Scientist: The target is a DUF4298 domain-containing protein from Streptococcus parauberis, possibly one domain of it.

Target sequence: MIYKKNINIVKKIEKLMKSIEGLQAVYEDYRELRTFYDSVEWQSLYKETTENNRLDVLDENQLFDLIGQHNDCLGDLLELSATMYKEI

Starting minibinder: SDEEQAEAEEEEVKEIEAEAAAGELTADEIANHIKRTRKKKARAEYRLNRLENLYNNGAEYPEVVKEAITRTKGRVVRAGKTLNRIRALQ

Predicted complex (target, then binder):
């Protein structure tokens, strides 16, 4: 029983570490994407497209969803970090 | 489209209301729906403020920014209505 718990804990920690690495690898691209939506470039591209041919990246609904995912992830990580820190 | 997004949001809220009516939602699950909806509203309010600043400071393409303001105000209003509906389930 304790050995199954150990294996499962190791797997979860490893998966989390890989996910952190993945986010680190793309974080600058993420910041650039957020800045793009405040830019003249976004305005210009949006004006030149129509609903039928608009690239998904120009749709600010994707930005809202992406920022929401990031904010949820950040909140969960901060909460978990606080819990783990209290116990070491 | 904005209309498609609004329809998807309405369907999601109706699902939550149906789960509540069926007794399938816990108080914690309702609180999580409230928390998620408050975050959506805050994000829309943040974007709206940035768009209004762009418009008031002489945006290069003011018609694009103005249309984005209108859509974003719609998101704020819808999130507020959703929040009221979910709070009524408590």
């Amino acid at each position: 029983m304790i050995y199954k718990k150990n294996i499962n804990i190791v797997k979860k920690i490893e998966k989390l570490m890989k996910s952190i690495e993945g986010l680190q690898a793309v974080y600058e691209d993420y910041r650039e994407l957020r800045t793009f939506y405040d830019s003249v470039e976004w305005q210009s591209l949006y004006k030149e497209t129509t609903e039928n041919n608009r690239l998904d990246v120009l749709d600010e609904n994707q930005l809202f969803d992406l920022i929401g995912q990031h904010n949820d992830c950040l909140g969960d990580l901060l909460e978990l970090s606080a819990t783990m820190y209290k116990e070491i | 489209s904005d209309e498609e997004q609004a329809e998807a949001e309405e369907e999601e809220v109706k699902e939550i209301e149906a789960e509540a009516a069926a007794g399938e939602l816990t108080a914690d699950e309702i609180a999580n729906h409230i928390k998620r909806t408050r975050k959506k509203k805050a994000r829309a309010e943040y974007r709206l403020n940035r768009l209004e600043n762009l418009y008031n400071n002489g945006a290069e393409y003011p018609e694009v920014v103005k249309e984005a303001i209108t859509r974003t105000k719609g998101r704020v209003v819808r999130a507020g209505k959703t929040l009221n509906r979910i709070r009524a389930l408590q």

What is the site like?

Colleague: It is mostly helical, with hydrophobic target residues Y37, F64 and I67 among charged ones such as D38, K47, E60 and D72. The 90-residue binder meets it mainly through helices 2 and 3 and the loop between them. All structures and binding effects here are computed, not measured.

Scientist: The starting design is the current lead. What about Q to S at position 5 with V to W at position 65?

Colleague: Predicted affinity is much lower. Binder Q5, in helix 1, rests against target N61, and V65, in helix 3, against target Q43. Tryptophan may be too bulky, but the variant has no reliable pose, so its contacts are unknown.

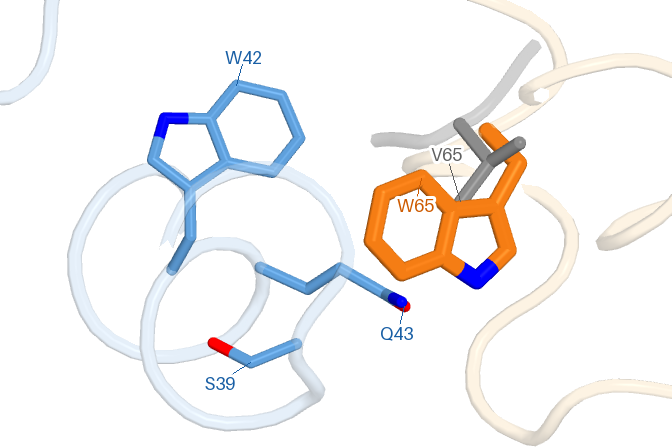
V to W at position 65, overlaid on the earlier pose, with the old side chain gray, the new orange, and target S39, W42 and Q43 blue. Dashes in these pictures mark polar contacts in a single prediction; the text follows the consensus of the predictions, so the two can differ.

Scientist: Round two has R to A at position 47 and R to M at position 50.

Colleague: That is expected to be a weaker binder. Both helix 2 arginines form salt bridges with target D38, and R47 also touches target Y37 and F64. The new placement is uncertain, but neither replacement offers a positive charge.

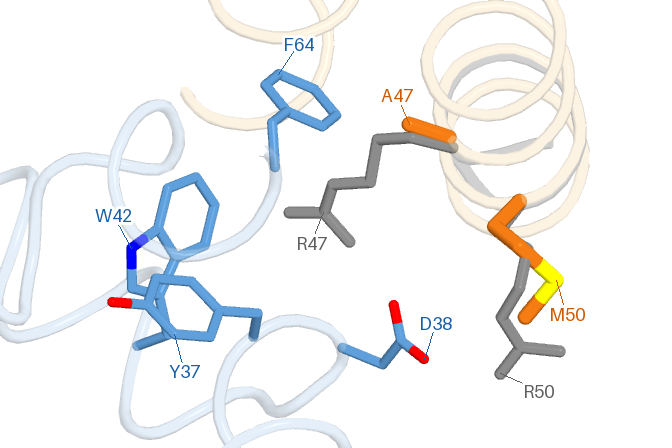
R to A at position 47 and R to M at position 50, overlaid on the earlier pose, with target Y37, D38, W42 and F64.

Scientist: And R to V at position 43 with T to L at position 72?

Colleague: Predicted affinity falls sharply. Binder R43, in helix 2, lies against target I67 and G68, while T72, in helix 3, grazes target F64. Valine may lack the reach, though no dependable pose confirms this.

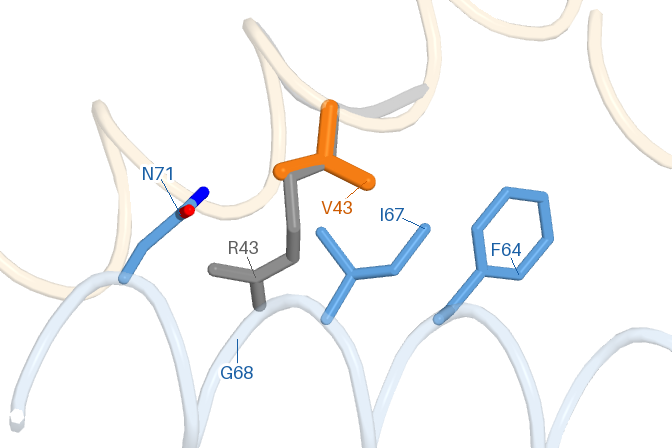
R to V at position 43, overlaid on the earlier pose, with target F64, I67, G68 and N71.

Scientist: What about E to Q at position 63 and R to A at position 71?

Colleague: A much weaker binder is expected. In helix 3, E63 pairs with target K47, while R71 pairs with target E60 and hydrogen-bonds to target Y46. The new contacts are unresolved, but neutral residues cannot keep those salt bridges.

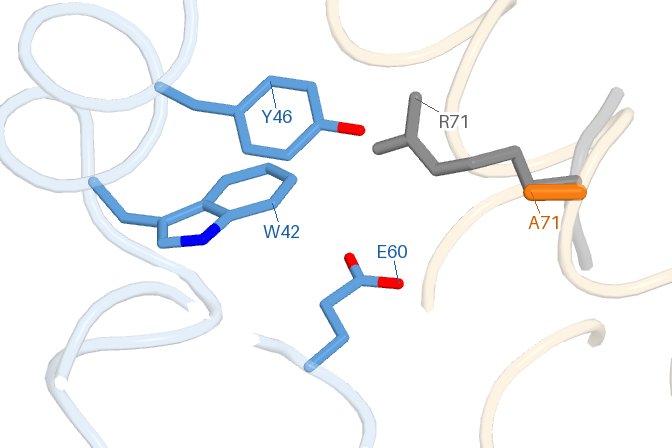
R to A at position 71, with target W42, Y46 and E60.

Scientist: Round five has R to Q at position 50 and Y to F at position 61.

Colleague: Predicted affinity is lower. Binder Y61, in the loop, nestles against target V40, Q43, S44 and K47. Phenylalanine keeps the ring without the hydroxyl, and glutamine removes the charge facing target D38. Either could matter, and the pose is unclear.

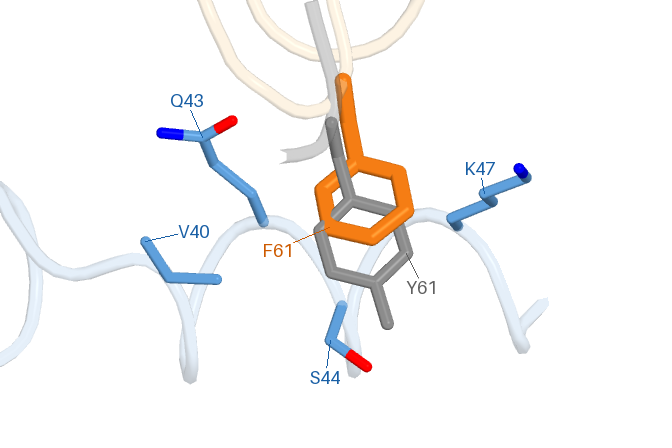
Y to F at position 61, with target V40, Q43, S44 and K47.

Scientist: And R to Y at position 50 with Y to Q at position 61?

Colleague: Predicted affinity is far lower. The charge facing target D38 goes again, now along with the loop's aromatic ring. Comparison with round five suggests the ring matters, although position 50 also differs and the variant cannot be placed reliably.

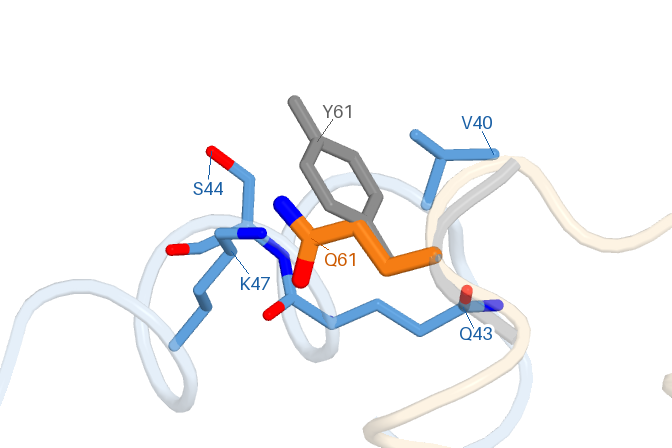
Y to Q at position 61, overlaid on the earlier pose, with target V40, Q43, S44 and K47.

Scientist: How do R to L at position 43 and R to V at position 75 fare?

Colleague: The variant is expected to be a much weaker binder. R75, in the binder's helix 3, hydrogen-bonds to target N61 and leans on target F64. Valine cannot make that bond, and leucine may fit target I67 and G68 poorly, but the geometry is unsettled.

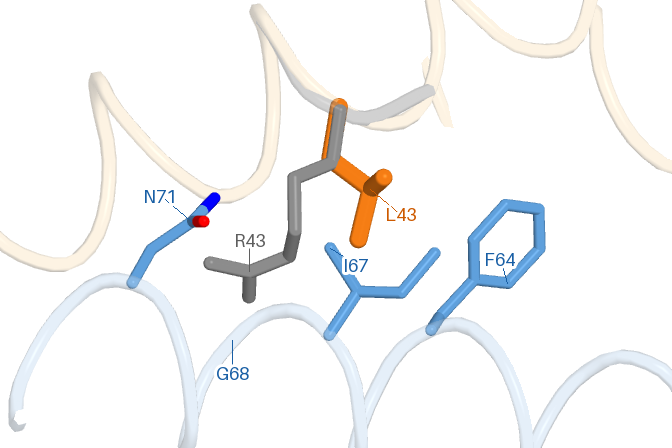
R to L at position 43, overlaid on the earlier pose, with target F64, I67, G68 and N71.

Scientist: Round eight has Q to E at position 5 and R to S at position 71.

Colleague: Predicted affinity drops steeply. No trustworthy pose emerges, but serine is uncharged and probably too short to replace arginine at target Y46 and E60. The change beside target N61 cannot be judged separately.

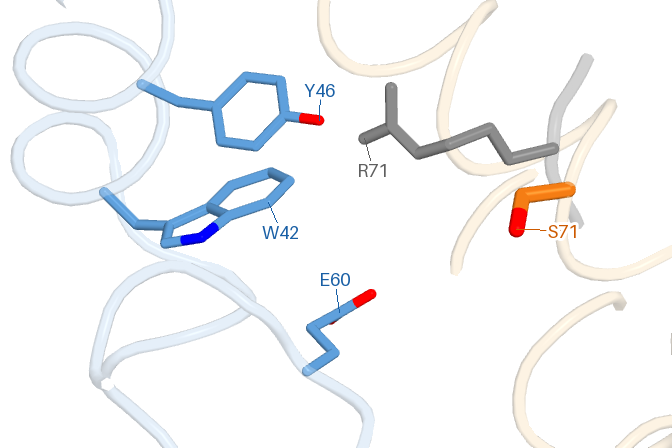
R to S at position 71, with target W42, Y46 and E60.

Scientist: What about S to Q at position 1 with R to A at position 71?

Colleague: A far weaker binder is expected. S1, at the binder's tip, only brushes target E51 and N61. Losing the arginine's links to target Y46 and E60 seems the likelier cause, though the new contacts are unknown.

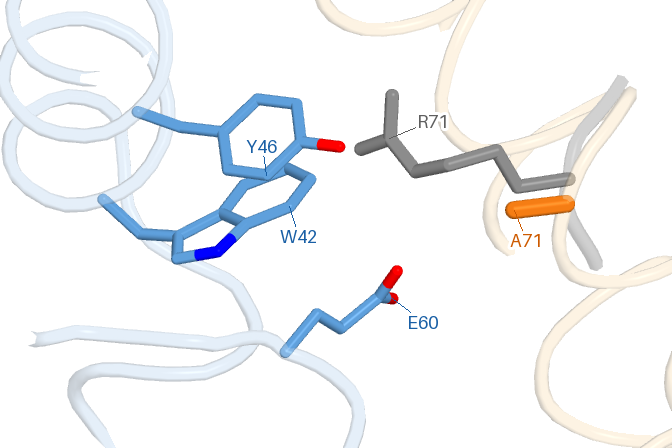
R to A at position 71, beside target W42, Y46 and E60.

Scientist: And R to E at position 50 with E to L at position 63?

Colleague: Predicted affinity is lower. Neither replacement can keep its salt bridge, to target D38 and K47 respectively. Glutamate may also repel the aspartate, although the placement is doubtful.

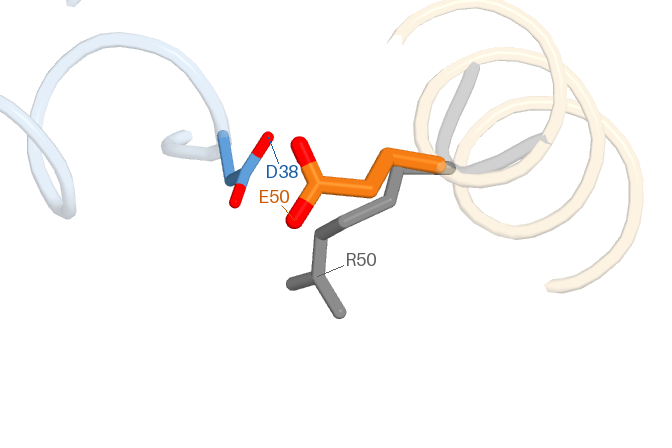
R to E at position 50, overlaid on the earlier pose, with target D38.

Scientist: Round eleven has Y to F at position 61 and E to K at position 63.

Colleague: This is expected to be a much weaker binder. Both original residues contact target K47. Without a firm pose it is only an inference, but lysine at 63 could turn attraction into repulsion.

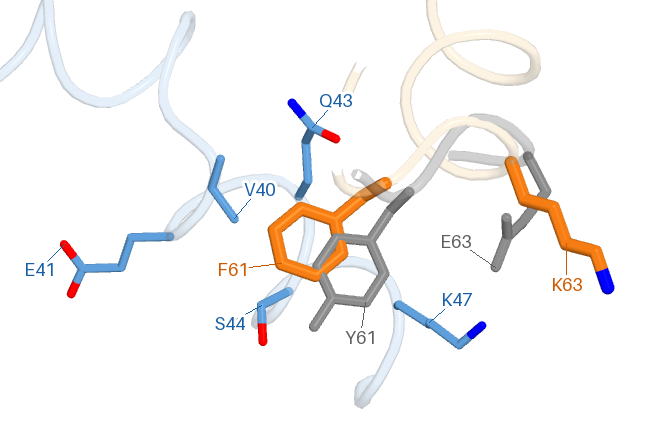
Y to F at position 61 and E to K at position 63, overlaid on the earlier pose, with target V40, E41, Q43, S44 and K47.

Scientist: What about A to F at position 44 and R to W at position 47?

Colleague: Predicted affinity is much lower. Binder A44, in helix 2, skims target F64, while R47 bonds to target D38 and the backbone of target Y37. The salt bridge cannot survive, and the large rings may crowd this patch, though their arrangement is undetermined.

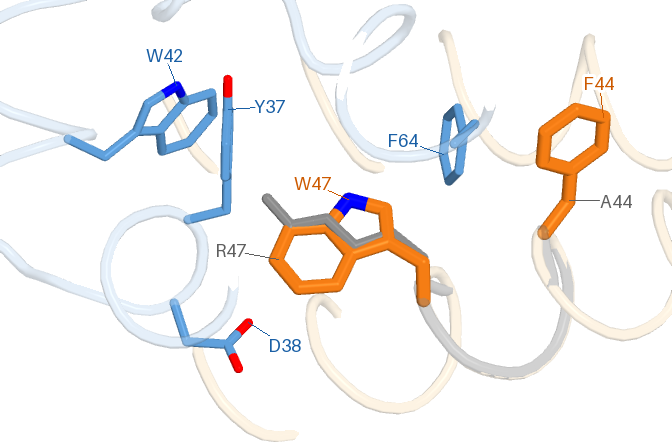
A to F at position 44 and R to W at position 47, overlaid on the earlier pose, with target Y37, D38, W42 and F64.

Scientist: And K to R at position 39 with L to E at position 54?

Colleague: Predicted affinity is much higher. Both sit in helix 2. Where K39 pairs only with target D72, R39 forms salt bridges with target D72, D76 and E79 and touches target G75. Arginine's broad charged head plausibly suits this acidic cluster. L54 hardly reaches target D38 and Q43, whereas E54 hydrogen-bonds to that glutamine.

Binder K35 and R36 also gain contacts with target E79 and D72, respectively, while binder R47 and Y61 lose backbone hydrogen bonds and V64 leaves target W42. Neither change can take sole credit, and both carry forward into the current lead.

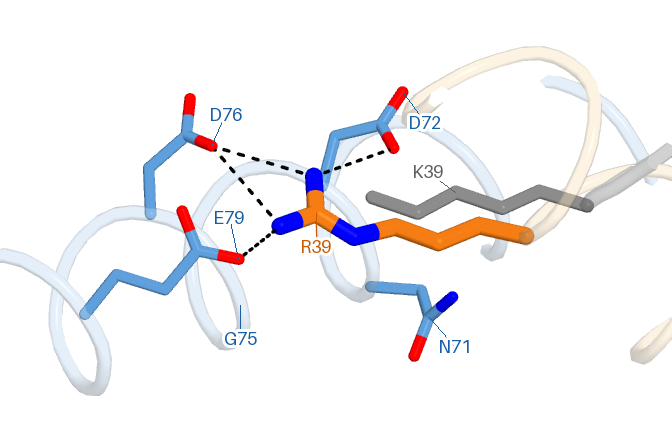
K to R at position 39, with target N71, D72, G75, D76 and E79.

Scientist: Round fourteen has Y to S at position 61 and R to N at position 71.

Colleague: It is expected to be a much weaker binder than the current lead. Y61 covers target V40, Q43, S44 and K47, hydrogen-bonding to the serine, but S61 merely grazes target Q43 and K47. Binder N71 makes no lasting contact, giving up target Y46 and E60. Both replacements seem too short.

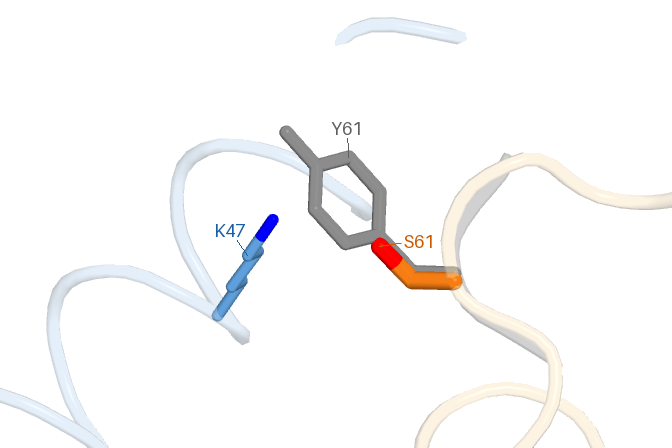
Y to S at position 61, with the old binder overlaid on the new pose, beside target K47.

Scientist: How about Q to I at position 5 and R to L at position 75?

Colleague: Predicted affinity is far lower. I5 still touches target N61, and L75 still touches target F64. Gone are the arginine's hydrogen bond to target N61 and the salt bridge it makes to target D65 in the current lead, suggesting that packing alone is insufficient here.

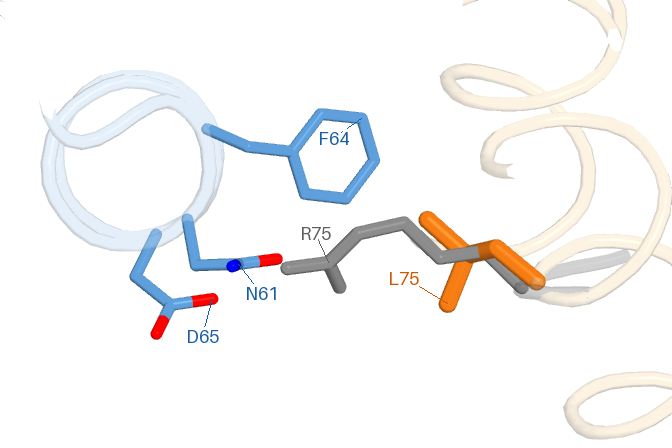
R to L at position 75, with target N61, F64 and D65.

Scientist: And Q to E at position 5 with R to W at position 43?

Colleague: That is expected to be a stronger binder. W43 keeps the arginine's contacts with target F64 and I67, including a hydrogen bond to the F64 backbone, and trades target G68 for Y37. Its broad ring plausibly suits this hydrophobic patch while still donating a hydrogen bond.

E5 has only faint contact with target N61. Elsewhere, binder R75 gains a salt bridge to target E60, and R71 loses its bond to target Y46. The changes are not tested apart, and both join the current lead.

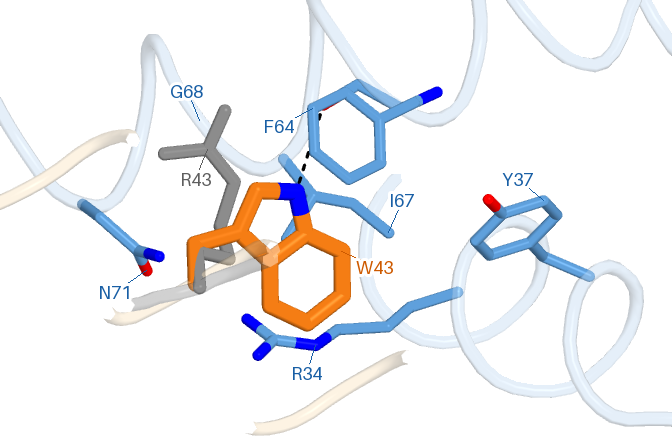
R to W at position 43, with target R34, Y37, F64, I67, G68 and N71.

Scientist: Round seventeen has S to Q at position 1 and R to F at position 36.

Colleague: Predicted affinity is lower. R36, in helix 2, forms salt bridges with target D72 and D76, which F36 scarcely touches. Q1 engages more than serine does, hydrogen-bonding to target D59 and resting on target N61. The lost charge pairing may outweigh that gain, though other contacts shift too. Neither change is kept.

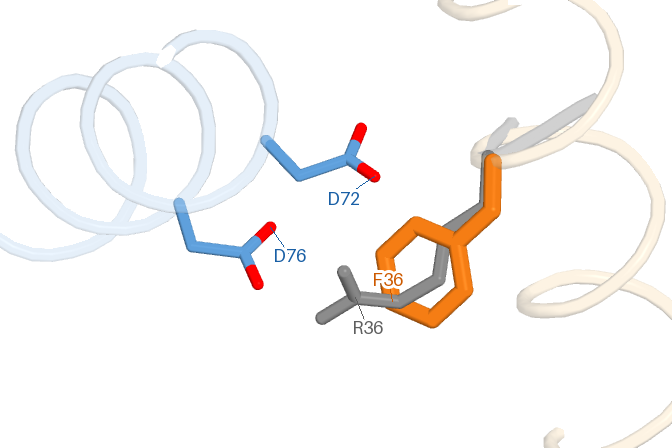
R to F at position 36, with target D72 and D76.

Scientist: Which design comes out best overall?

Colleague: The one from round sixteen, which is expected to be a much stronger binder than the start. It carries Q to E at position 5, K to R at position 39, R to W at position 43 and L to E at position 54.

Final sequence: SDEEEAEAEEEEVKEIEAEAAAGELTADEIANHIKRTRRKKAWAEYRLNRLENEYNNGAEYPEVVKEAITRTKGRVVRAGKTLNRIRALQ

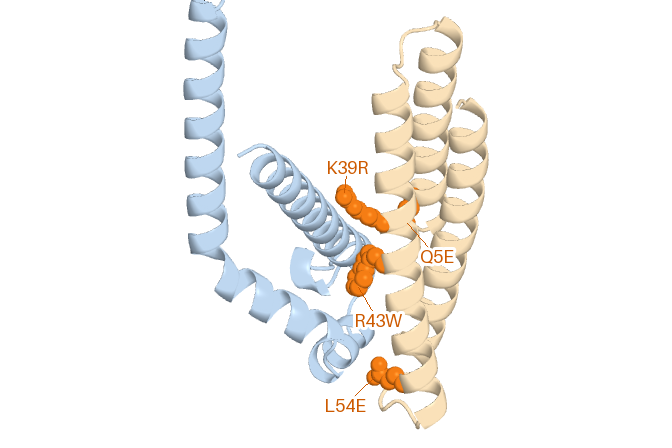
The final complex, with the target pale blue, the binder pale orange and side chains that differ from the start as orange spheres.

Scientist: So what does this target want from a binder?

Colleague: Every round pairs its changes, so preferences at single positions are inferences. Along helix 2, the predictions favor positive side chains at 35, 36 and 39 facing target D72, D76 and E79, and arginines at 47 and 50 facing target D38. They favor tryptophan at 43 against target Y37, F64 and I67, and a hydrogen-bonding partner at 54 for target Q43.

In the binder's loop and helix 3, they favor tyrosine at 61, an acid at 63 for target K47, and arginines at 71 and 75 near target E60 and N61.

The predictions disfavor variants that remove or reverse the charges in these salt bridges, shorten 61, 71 or 75, or put valine or leucine at 43. Bulk alone is not enough either, since variants with large rings at 36, 44, 47, 50 or 65 all have lower predicted affinity.